# An antibody Fv against a DUF7678 domain-containing protein, mutation by mutation

Our target was a DUF7678 domain-containing protein: MWHEGTIGVPNDNGKYTVVHYWVKAYDEGSQYGIEGGRISKLTLKVEGKVIYNYDRGEDVPPQNEAAEMALAILMHEYN

The starting Fv, numbered sequentially along its heavy (H:) and light (L:) chains, was this: VH: QVQLVQSGAEVKKPGASVKVSCKASGYTSELDYIHWVRQAPGQGLEWMGYILINSGDTKYNEKFKGKATMTSDTSASTAYMELSSLRSDDTAVYYCARPEGEDEYYLYWGQGTTVTVSS VL: DIVMTQSPSTLSASVGDRVTITCKASQSISSRLAWYQQKPGKAPKLLISDASSLQSGVPSRFSGSGSGTEFTLTISSLQPDDFATYFCQQGYAYPATFGQGTKLEIK

A model of the two together, with the target as the first chain:
């Protein structure tokens, strides 16, 4: 089952960056999941731009702190 | 409703190239994958790769690297696939297809573009 | 690449029959398998995702089961509209790979 949503992460301006995510997670981990976990595909976008992409391997590494923060949250929730 | 409309059939000689288009419409998601799948006559299906229309980012099946080049036109919501140095065994129907969301399975398919390569 | 092997290659059956098509993966793919139906001159149609999840609008006479390396598609009571070719596809690893197909013909 895949999921879509948004995460507000703090930015340097004292406000929030809205990160849009799409995540595919399975009931069990695999060699193709993030760190062997359940997430097989994960896309993060800010204002339409891809800032992270994992698809059974990392295609676009975290581009900034917003990507790193959103990734950490989603791994805790789904991985 | 989601629609994928492909360009028409092509007949080519060996050594030529061909460019197939796939126009996406009715799609509301910001995930804009277009996958390419070929089917040789009387054969099964082979995944060739995908492109994200807006970014132009691609992933290729290694089998088709050097044969296929995928590009996109964001303003036209159109994906393209060019096949180079055509041979008779490139004769096939070429489909564009897309999943819903981050799924690994293709819910939406174009009508297919027949490419025939003959002397 | 993960090889998907379908059996039988051709299956002859009558309206009302219960049929089963099998798909075997060359390694475990968990439940990450789809089934497609294809009629001549048409694109494939997704029937089942993740081994057993029936797509919206697909008749309930279609069902899927299996995990690991062996999977089945079952049609509980064949209808005239069901005569087609069926493919499995694994979604576990790139490249995505398909079985060679099973042609379901009217007896």
């Amino acid at each position: 089952m895949w999921h879509e949503g948004t995460i507000g992460v703090p930015n340097d301006n004292g406000k929030y960056t809205v990160v849009h995510y799409w995540v595919k997670a399975y009931d069990e981990g695999s060699q193709y999941g993030i760190e062997g976990g359940r997430i097989s595909k994960l896309t993060l976008k800010v204002e339409g731009k891809v800032i992270y992409n994992y698809d059974r391997g990392e295609d676009v590494p975290p581009q900034n702190e917003a990507a790193e923060m959103a990734l950490a949250i989603l791994m805790h929730e789904y991985n | 409703q989601v629609q994928l409309v492909q360009s028409g059939a092509e007949v080519k000689k060996p050594g030529a190239s061909v460019k197939v288009s796939c126009k996406a419409s009715g799609y509301t998601s910001e995930l804009d994958y277009i996958h390419w799948v070929r089917q040789a006559p009387g054969q099964g299906l082979e995944w060739m790769g995908y492109i994200l229309i807006n970014s132009g980012d691609t992933k290729y099946n290694e089998k088709f690297k050097g044969k296929a080049t995928m590009t996109s036109d964001t303003s036209a919501s159109t994906a393209y696939m060019e096949l180079s140095s055509l041979r008779s065994d490139d004769t096939a129907v070429y489909y564009c297809a897309r999943p819903e969301g981050e799924d690994e399975y293709y819910l939406y398919w174009g009508q297919g573009t027949t490419v025939t390569v003959s002397s | 690449d993960i090889v998907m092997t379908q059996s039988p290659s051709t299956l002859s059956a009558s309206v009302g029959d219960r049929v089963t098509i099998t798909c075997k993966a060359s390694q475990s793919i968990s439940s990450r398998l789809a089934w497609y139906q294809q009629k001549p001159g048409k694109a494939p149609k997704l029937l089942i995702s993740d081994a057993s999840s029936l797509q919206s609008g697909v008749p309930s006479r279609f069902s899927g089961s299996g995990s690991g390396t062996e999977f089945t598609l079952t049609i509980s009571s064949l209808q005239p509209d069901d005569f087609a070719t069926y493919f499995c596809q694994q979604g576990y690893a790139y490249p995505a790979t398909f079985g060679q197909g099973t042609k379901l013909e009217i007896k």

Every structure and outcome here came from computation, and none from experiment.

## H:S55D and H:E102Q

H:S55D in CDR-H2 and H:E102Q in CDR-H3 together greatly strengthened predicted binding over the starting design, our first baseline.

H:S55 had no steady partner, whereas the aspartate formed a salt bridge with target K45. The glutamine gave up the glutamate's salt bridge to target K41 and its contacts with V23 and T43. In exchange, it packed against W2 and K24 and hydrogen-bonded to the W22 backbone. Either mutation could have driven the gain, and both entered the baseline.

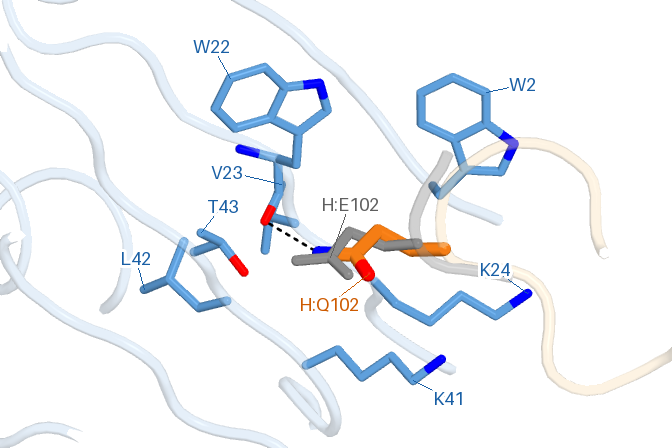
H:E102Q among target W2, W22, K24, K41 and T43, with the old side chain gray, the new one orange and target residues blue. Each close-up shows one of several predicted models, with close polar atoms joined by dashes; the description keeps to bonds found in a majority of the models.

## H:D103W and H:E104W

For H:D103W with H:E104W, both in CDR-H3, the affinity prediction was a steep decline from the baseline.

Consider what those acids had been doing: H:D103 paired with target K24, and H:E104 with K41 and R56. The variant could not be placed reliably on the target. Presumably bulky, neutral rings suited this basic patch poorly. Both acids stayed.

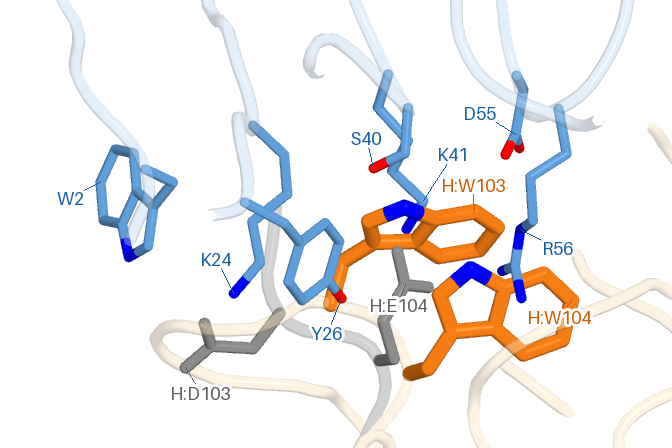
H:D103W and H:E104W laid onto the baseline pose, near target K24, K41 and R56.

## H:L31Y and L:A93W

Following H:L31Y in CDR-H1 and L:A93W in CDR-L3, the Fv was expected to bind far less tightly.

The leucine had rested against target W22 and T43, and the alanine against Y32. With aromatics in their places, no convincing complex emerged. Crowding was plausible at either site, and neither mutation was kept.

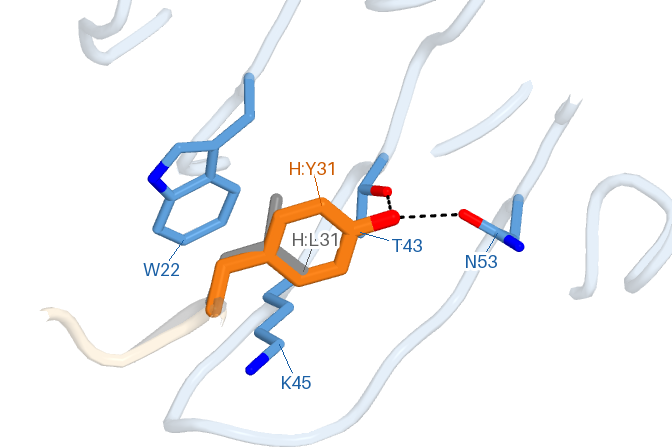
H:L31Y beside target W22, T43, K45 and N53.

## L:A93R and L:Y94D

With L:A93R and L:Y94D in CDR-L3, computed affinity fell sharply.

The arginine still packed against target Y32 and even added a hydrogen bond. Next door, the tyrosine had packed against and hydrogen-bonded to target D55 and R56. The aspartate paired with R56 but brought its negative charge close to target D55, which also lost its hydrogen bond from H:Y50. Repulsion and lost packing probably outweighed the gains, and the baseline stood.

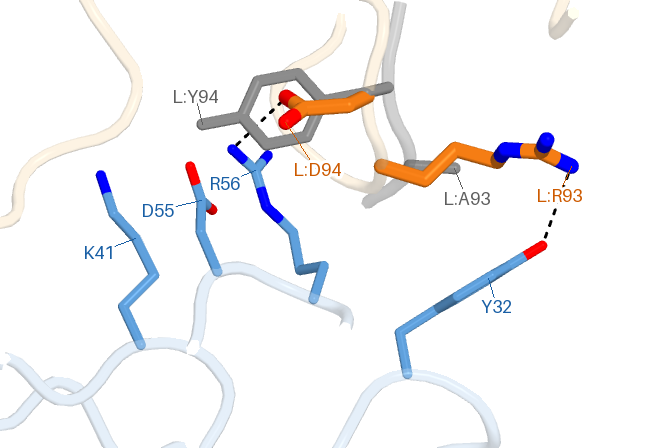
L:A93R and L:Y94D with target Y32, D55 and R56.

## H:E100H

H:E100H in CDR-H3 left predicted binding about as it was.

The glutamate had only grazed target W2, and the histidine packed against it. Meanwhile, H:Q102 lost its hydrogen bond to target W22, and both it and H:E104 stopped packing against K41. Those changes may have cancelled out. The baseline kept its glutamate.

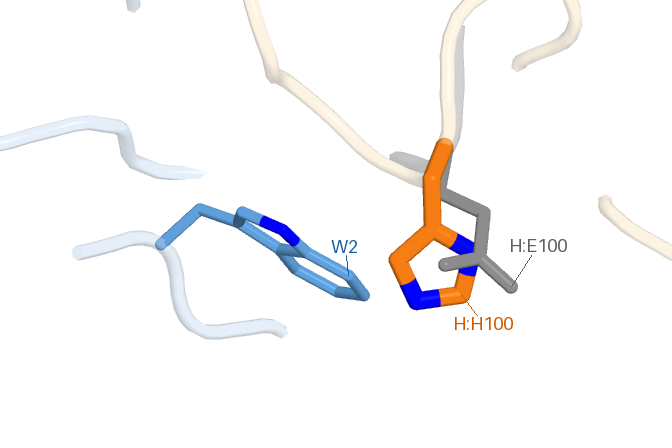
H:E100H next to target W2.

## H:Y33W and H:Y50T

For H:Y33W in CDR-H1 with H:Y50T in CDR-H2, the prediction was a decline in affinity.

H:Y33 had brushed target K41, T43 and D55, and the tryptophan merely brushed N53 instead. H:Y50 had hydrogen-bonded to target D55, which threonine was apparently too short to reach. CDR-H3 gained backbone hydrogen bonds to target K41, but H:E104 lost its salt bridges. The pair was dropped.

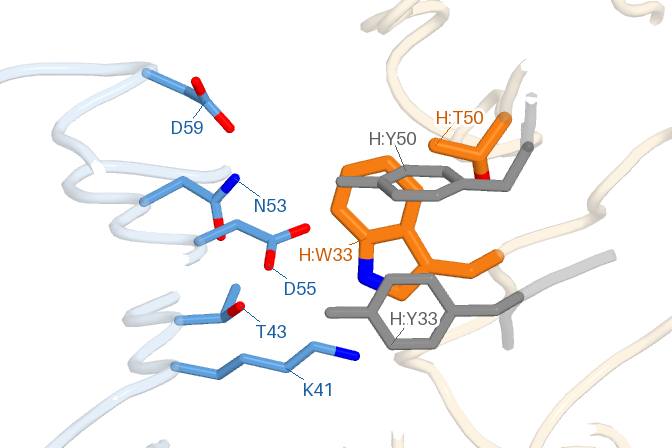
H:Y33W and H:Y50T near target K41, T43, N53 and D55.

## H:L31F

Following H:L31F alone, the Fv was predicted to bind much less tightly.

The leucine had fitted against target W22 and T43, while phenylalanine gave no dependable pose. This time we had a single mutation to blame, and it suggested that the site had little room for a rigid ring. That may also have troubled the earlier tyrosine. Leucine remained.

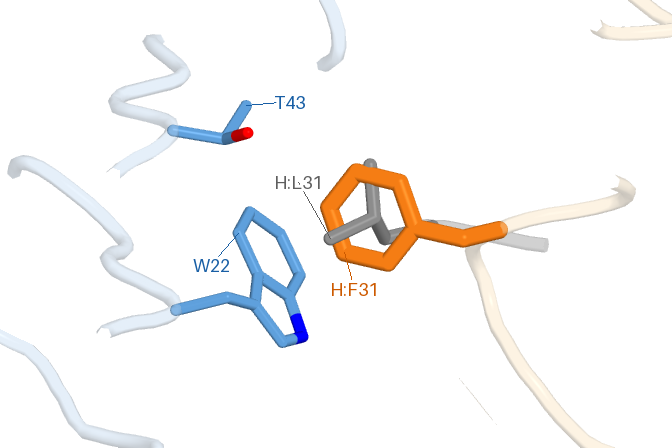
H:L31F against target W22 and T43.

## H:G101L and L:Y94W

With H:G101L in CDR-H3 and L:Y94W in CDR-L3, modelled affinity dropped steeply.

The glycine had scarcely touched target W2, while the tyrosine had engaged target D55 and R56. The variant's placement was uncertain, so we could only speculate: leucine may have strained the loop, or tryptophan may have failed to reproduce the tyrosine's hydrogen bonds. Neither went forward.

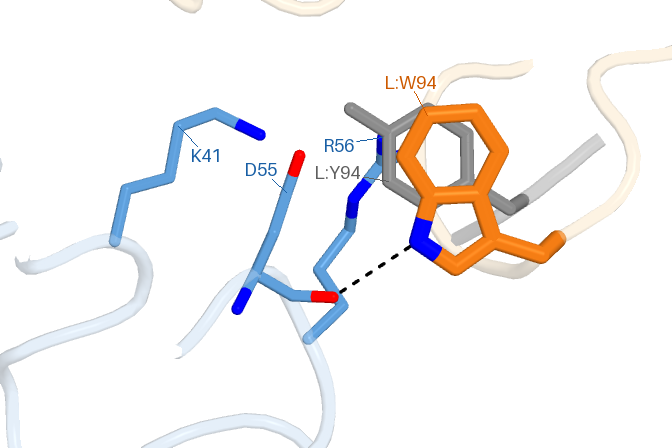
L:Y94W beside target K41, D55 and R56.

## H:D103M

H:D103M in CDR-H3 greatly weakened predicted binding.

It removed the carboxylate that had paired with target K24, and no trustworthy binding mode remained. Methionine is flexible but uncharged, so this result, like the one involving tryptophan, pointed to a need for the acid. Aspartate was retained.

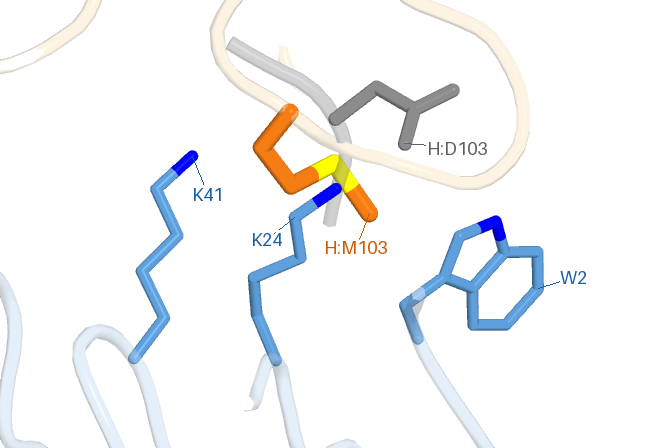
H:D103M laid onto the baseline pose, with target W2, K24 and K41.

## H:G101F and L:Y92Q

For H:G101F in CDR-H3 with L:Y92Q in CDR-L3, the computed result was a large decline in affinity.

A ring replaced the glycine near target W2, while the ring that had lain against target S30 and Y32 disappeared. Added bulk or lost packing could have been responsible, but we had no reliable structure to consult. The baseline was unchanged.

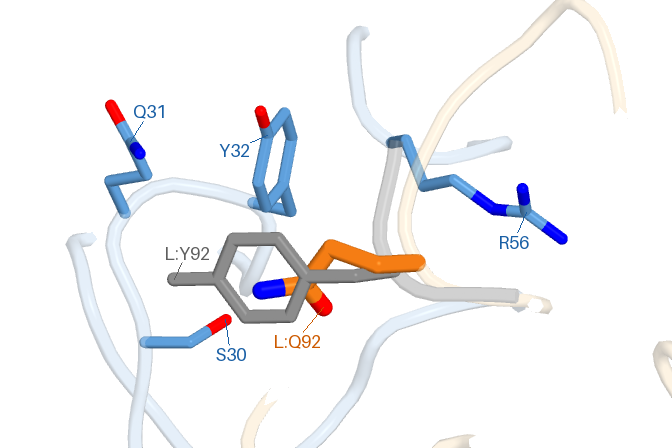
L:Y92Q near target S30, Q31, Y32 and R56.

## H:E104D

Following H:E104D in CDR-H3, the Fv was expected to bind more tightly.

Notice how small the change was: the same charge, one methylene shorter. Aspartate gave up packing against target K41, preserved the salt bridges to K41 and R56, and added a hydrogen bond to Y26. The shorter side chain seemed to position its carboxylate better, and it joined the baseline.

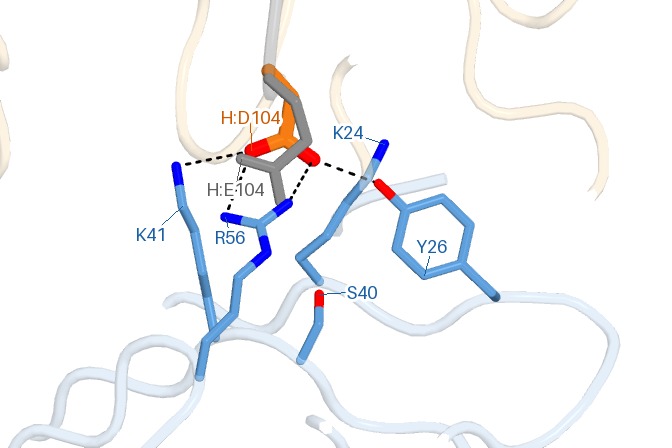
H:E104D among target K24, Y26, K41 and R56.

## H:Y50I and L:A93M

With H:Y50I in CDR-H2 and L:A93M in CDR-L3, predicted affinity fell far below the new baseline.

Methionine packed against target Y32, as alanine had, but isoleucine could not supply the tyrosine's hydrogen bond to target D55. Nearby, H:K59 stopped packing against that aspartate, and H:D55 lost its salt bridge to target K45. H:D104 also traded target Y26 for K24. The losses suggested a loosened CDR-H2, though neither mutation was tested alone. Both were discarded.

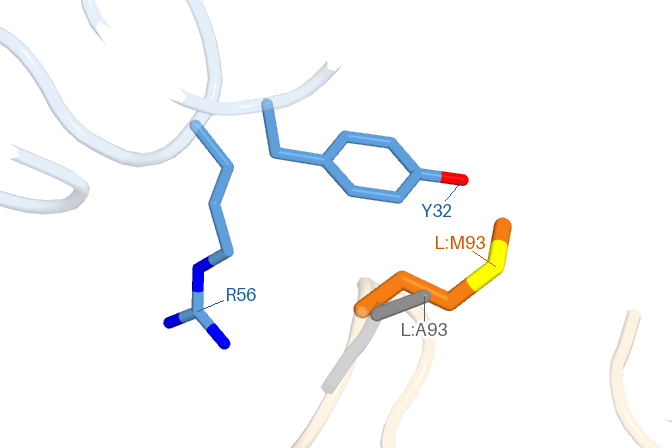
L:A93M with target Y32 and R56.

## H:E100T

H:E100T in CDR-H3 left modelled binding essentially unchanged.

In this baseline, the glutamate had made a backbone hydrogen bond to target W2, which threonine only skimmed. Taken with the histidine result, this suggested that the side chain mattered little here. Glutamate stayed.

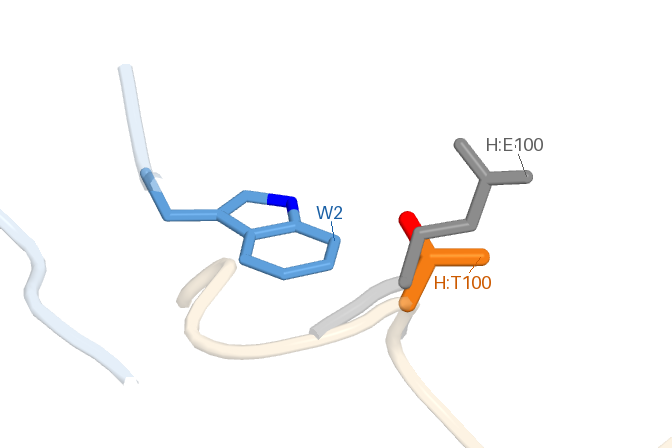
H:E100T beside target W2.

## H:Q102M and L:G91M

For H:Q102M in CDR-H3 with L:G91M in CDR-L3, the affinity prediction was an improvement over the baseline.

H:M102 kept the glutamine's packing against target W2, W22, K24 and K41 and extended it to V23 and L42. A backbone hydrogen bond to K41 replaced the bond to W22. Methionine plausibly suited this surface of tryptophan rings and lysine hydrocarbon stems.

L:M91 preserved the backbone hydrogen bond to target R56 and added packing there, while L:R32 gained a hydrogen bond to the target's E28 backbone. We could not divide the credit, and both methionines went forward.

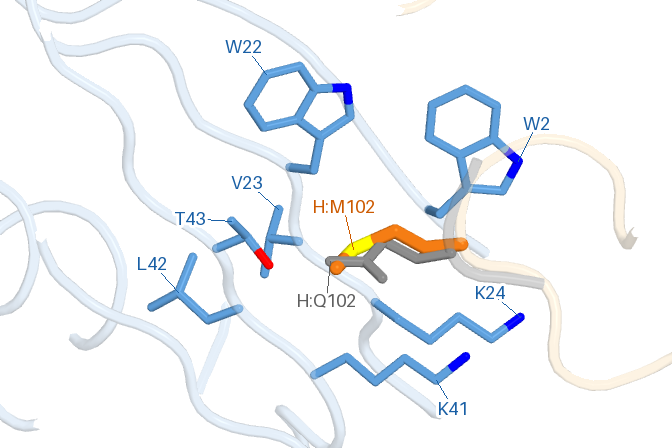
H:Q102M among target W2, W22, V23, K24, K41 and L42.

## H:L31V and L:Y94R

Following H:L31V in CDR-H1 and L:Y94R in CDR-L3, the Fv was predicted to bind less tightly.

Valine still met target W22 and T43, and arginine formed salt bridges with target D55 and D59. However, the tyrosine's packing against target D55 and R56 was gone, and H:Y50 switched its hydrogen bond from D55 to D59. The new charge pairs apparently did not compensate, although the smaller valine may also have cost something. The baseline held.

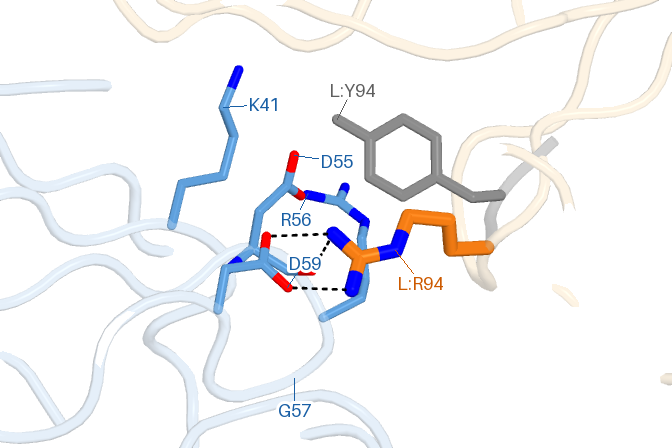
L:Y94R near target D55, R56 and D59.

## H:L31I and H:D57A

With H:L31I in CDR-H1 and H:D57A in CDR-H2, computed affinity fell.

The direct contacts did not explain why: isoleucine still packed against target W22 and T43, and neither H:D57 nor its replacement had a stable partner. Farther away, H:M102 lost packing against target V23 and K24, and L:M91 against R56, hinting at an indirect effect. Neither mutation was adopted.

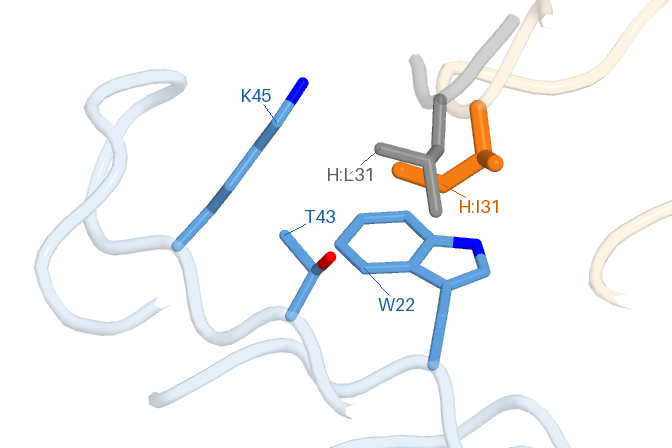
H:L31I beside target W22, T43 and K45.

## H:D104N and L:D50N

H:D104N in CDR-H3 and L:D50N in CDR-L2 together severely weakened predicted binding.

Both roughly preserved shape while removing charge, and the variant had no credible pose. H:D104 had formed salt bridges with target K41 and R56, whereas L:D50 had only lightly touched K24 and Y26. That made H:D104N the likelier cause, though the pair could not prove it. Both aspartates remained.

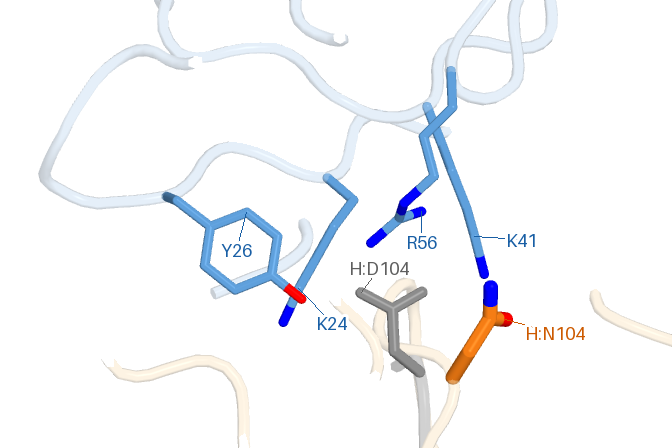
H:D104N laid onto the baseline pose, with target K24, Y26, K41 and R56.

## The resulting design

The best design overall carried H:S55D, H:E102M (by way of glutamine), H:E104D and L:G91M. It was predicted to bind far better than the start, with a confidently modelled interface.

Its sequence was: VH: QVQLVQSGAEVKKPGASVKVSCKASGYTSELDYIHWVRQAPGQGLEWMGYILINDGDTKYNEKFKGKATMTSDTSASTAYMELSSLRSDDTAVYYCARPEGMDDYYLYWGQGTTVTVSS VL: DIVMTQSPSTLSASVGDRVTITCKASQSISSRLAWYQQKPGKAPKLLISDASSLQSGVPSRFSGSGSGTEFTLTISSLQPDDFATYFCQQMYAYPATFGQGTKLEIK

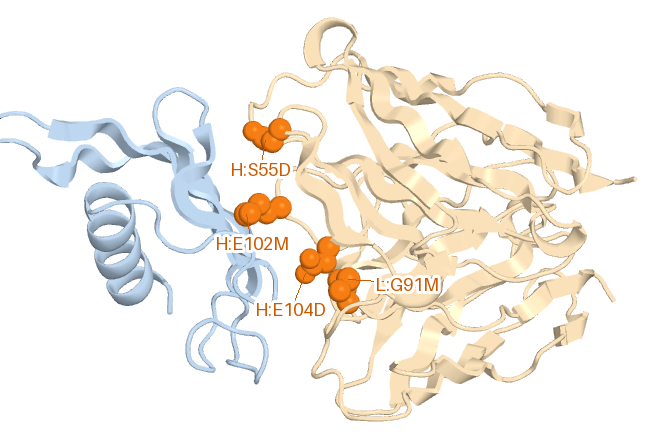
The whole final complex, with the target pale blue, the binder pale orange and side chains that differ from the start as orange spheres.

So what did this target want? In CDR-H3, the predictions favored acids facing the target's basic patch: H:D103 for K24, and the short H:D104 for K41, R56 and nearby Y26. They also favored a flexible, hydrophobic H:M102 across the target's strands, L:M91 against R56 and an acidic H:D55 opposite K45, although each of those arrived with a second mutation.

Around that center, they favored keeping H:L31 against target W22 and T43, a small L:A93 by Y32, and the tyrosines H:Y50, L:Y92 and L:Y94 around target Y32, D55 and R56. Of these, only the leucine was tested alone. H:E100 tolerated both of its replacements.

The predictions argued most directly against an aromatic in place of H:L31 and against giving up the acid at H:D103. With the weaker evidence of paired mutations, they also discouraged neutralizing H:D104, adding bulk at H:G101 and putting an acid beside target D55.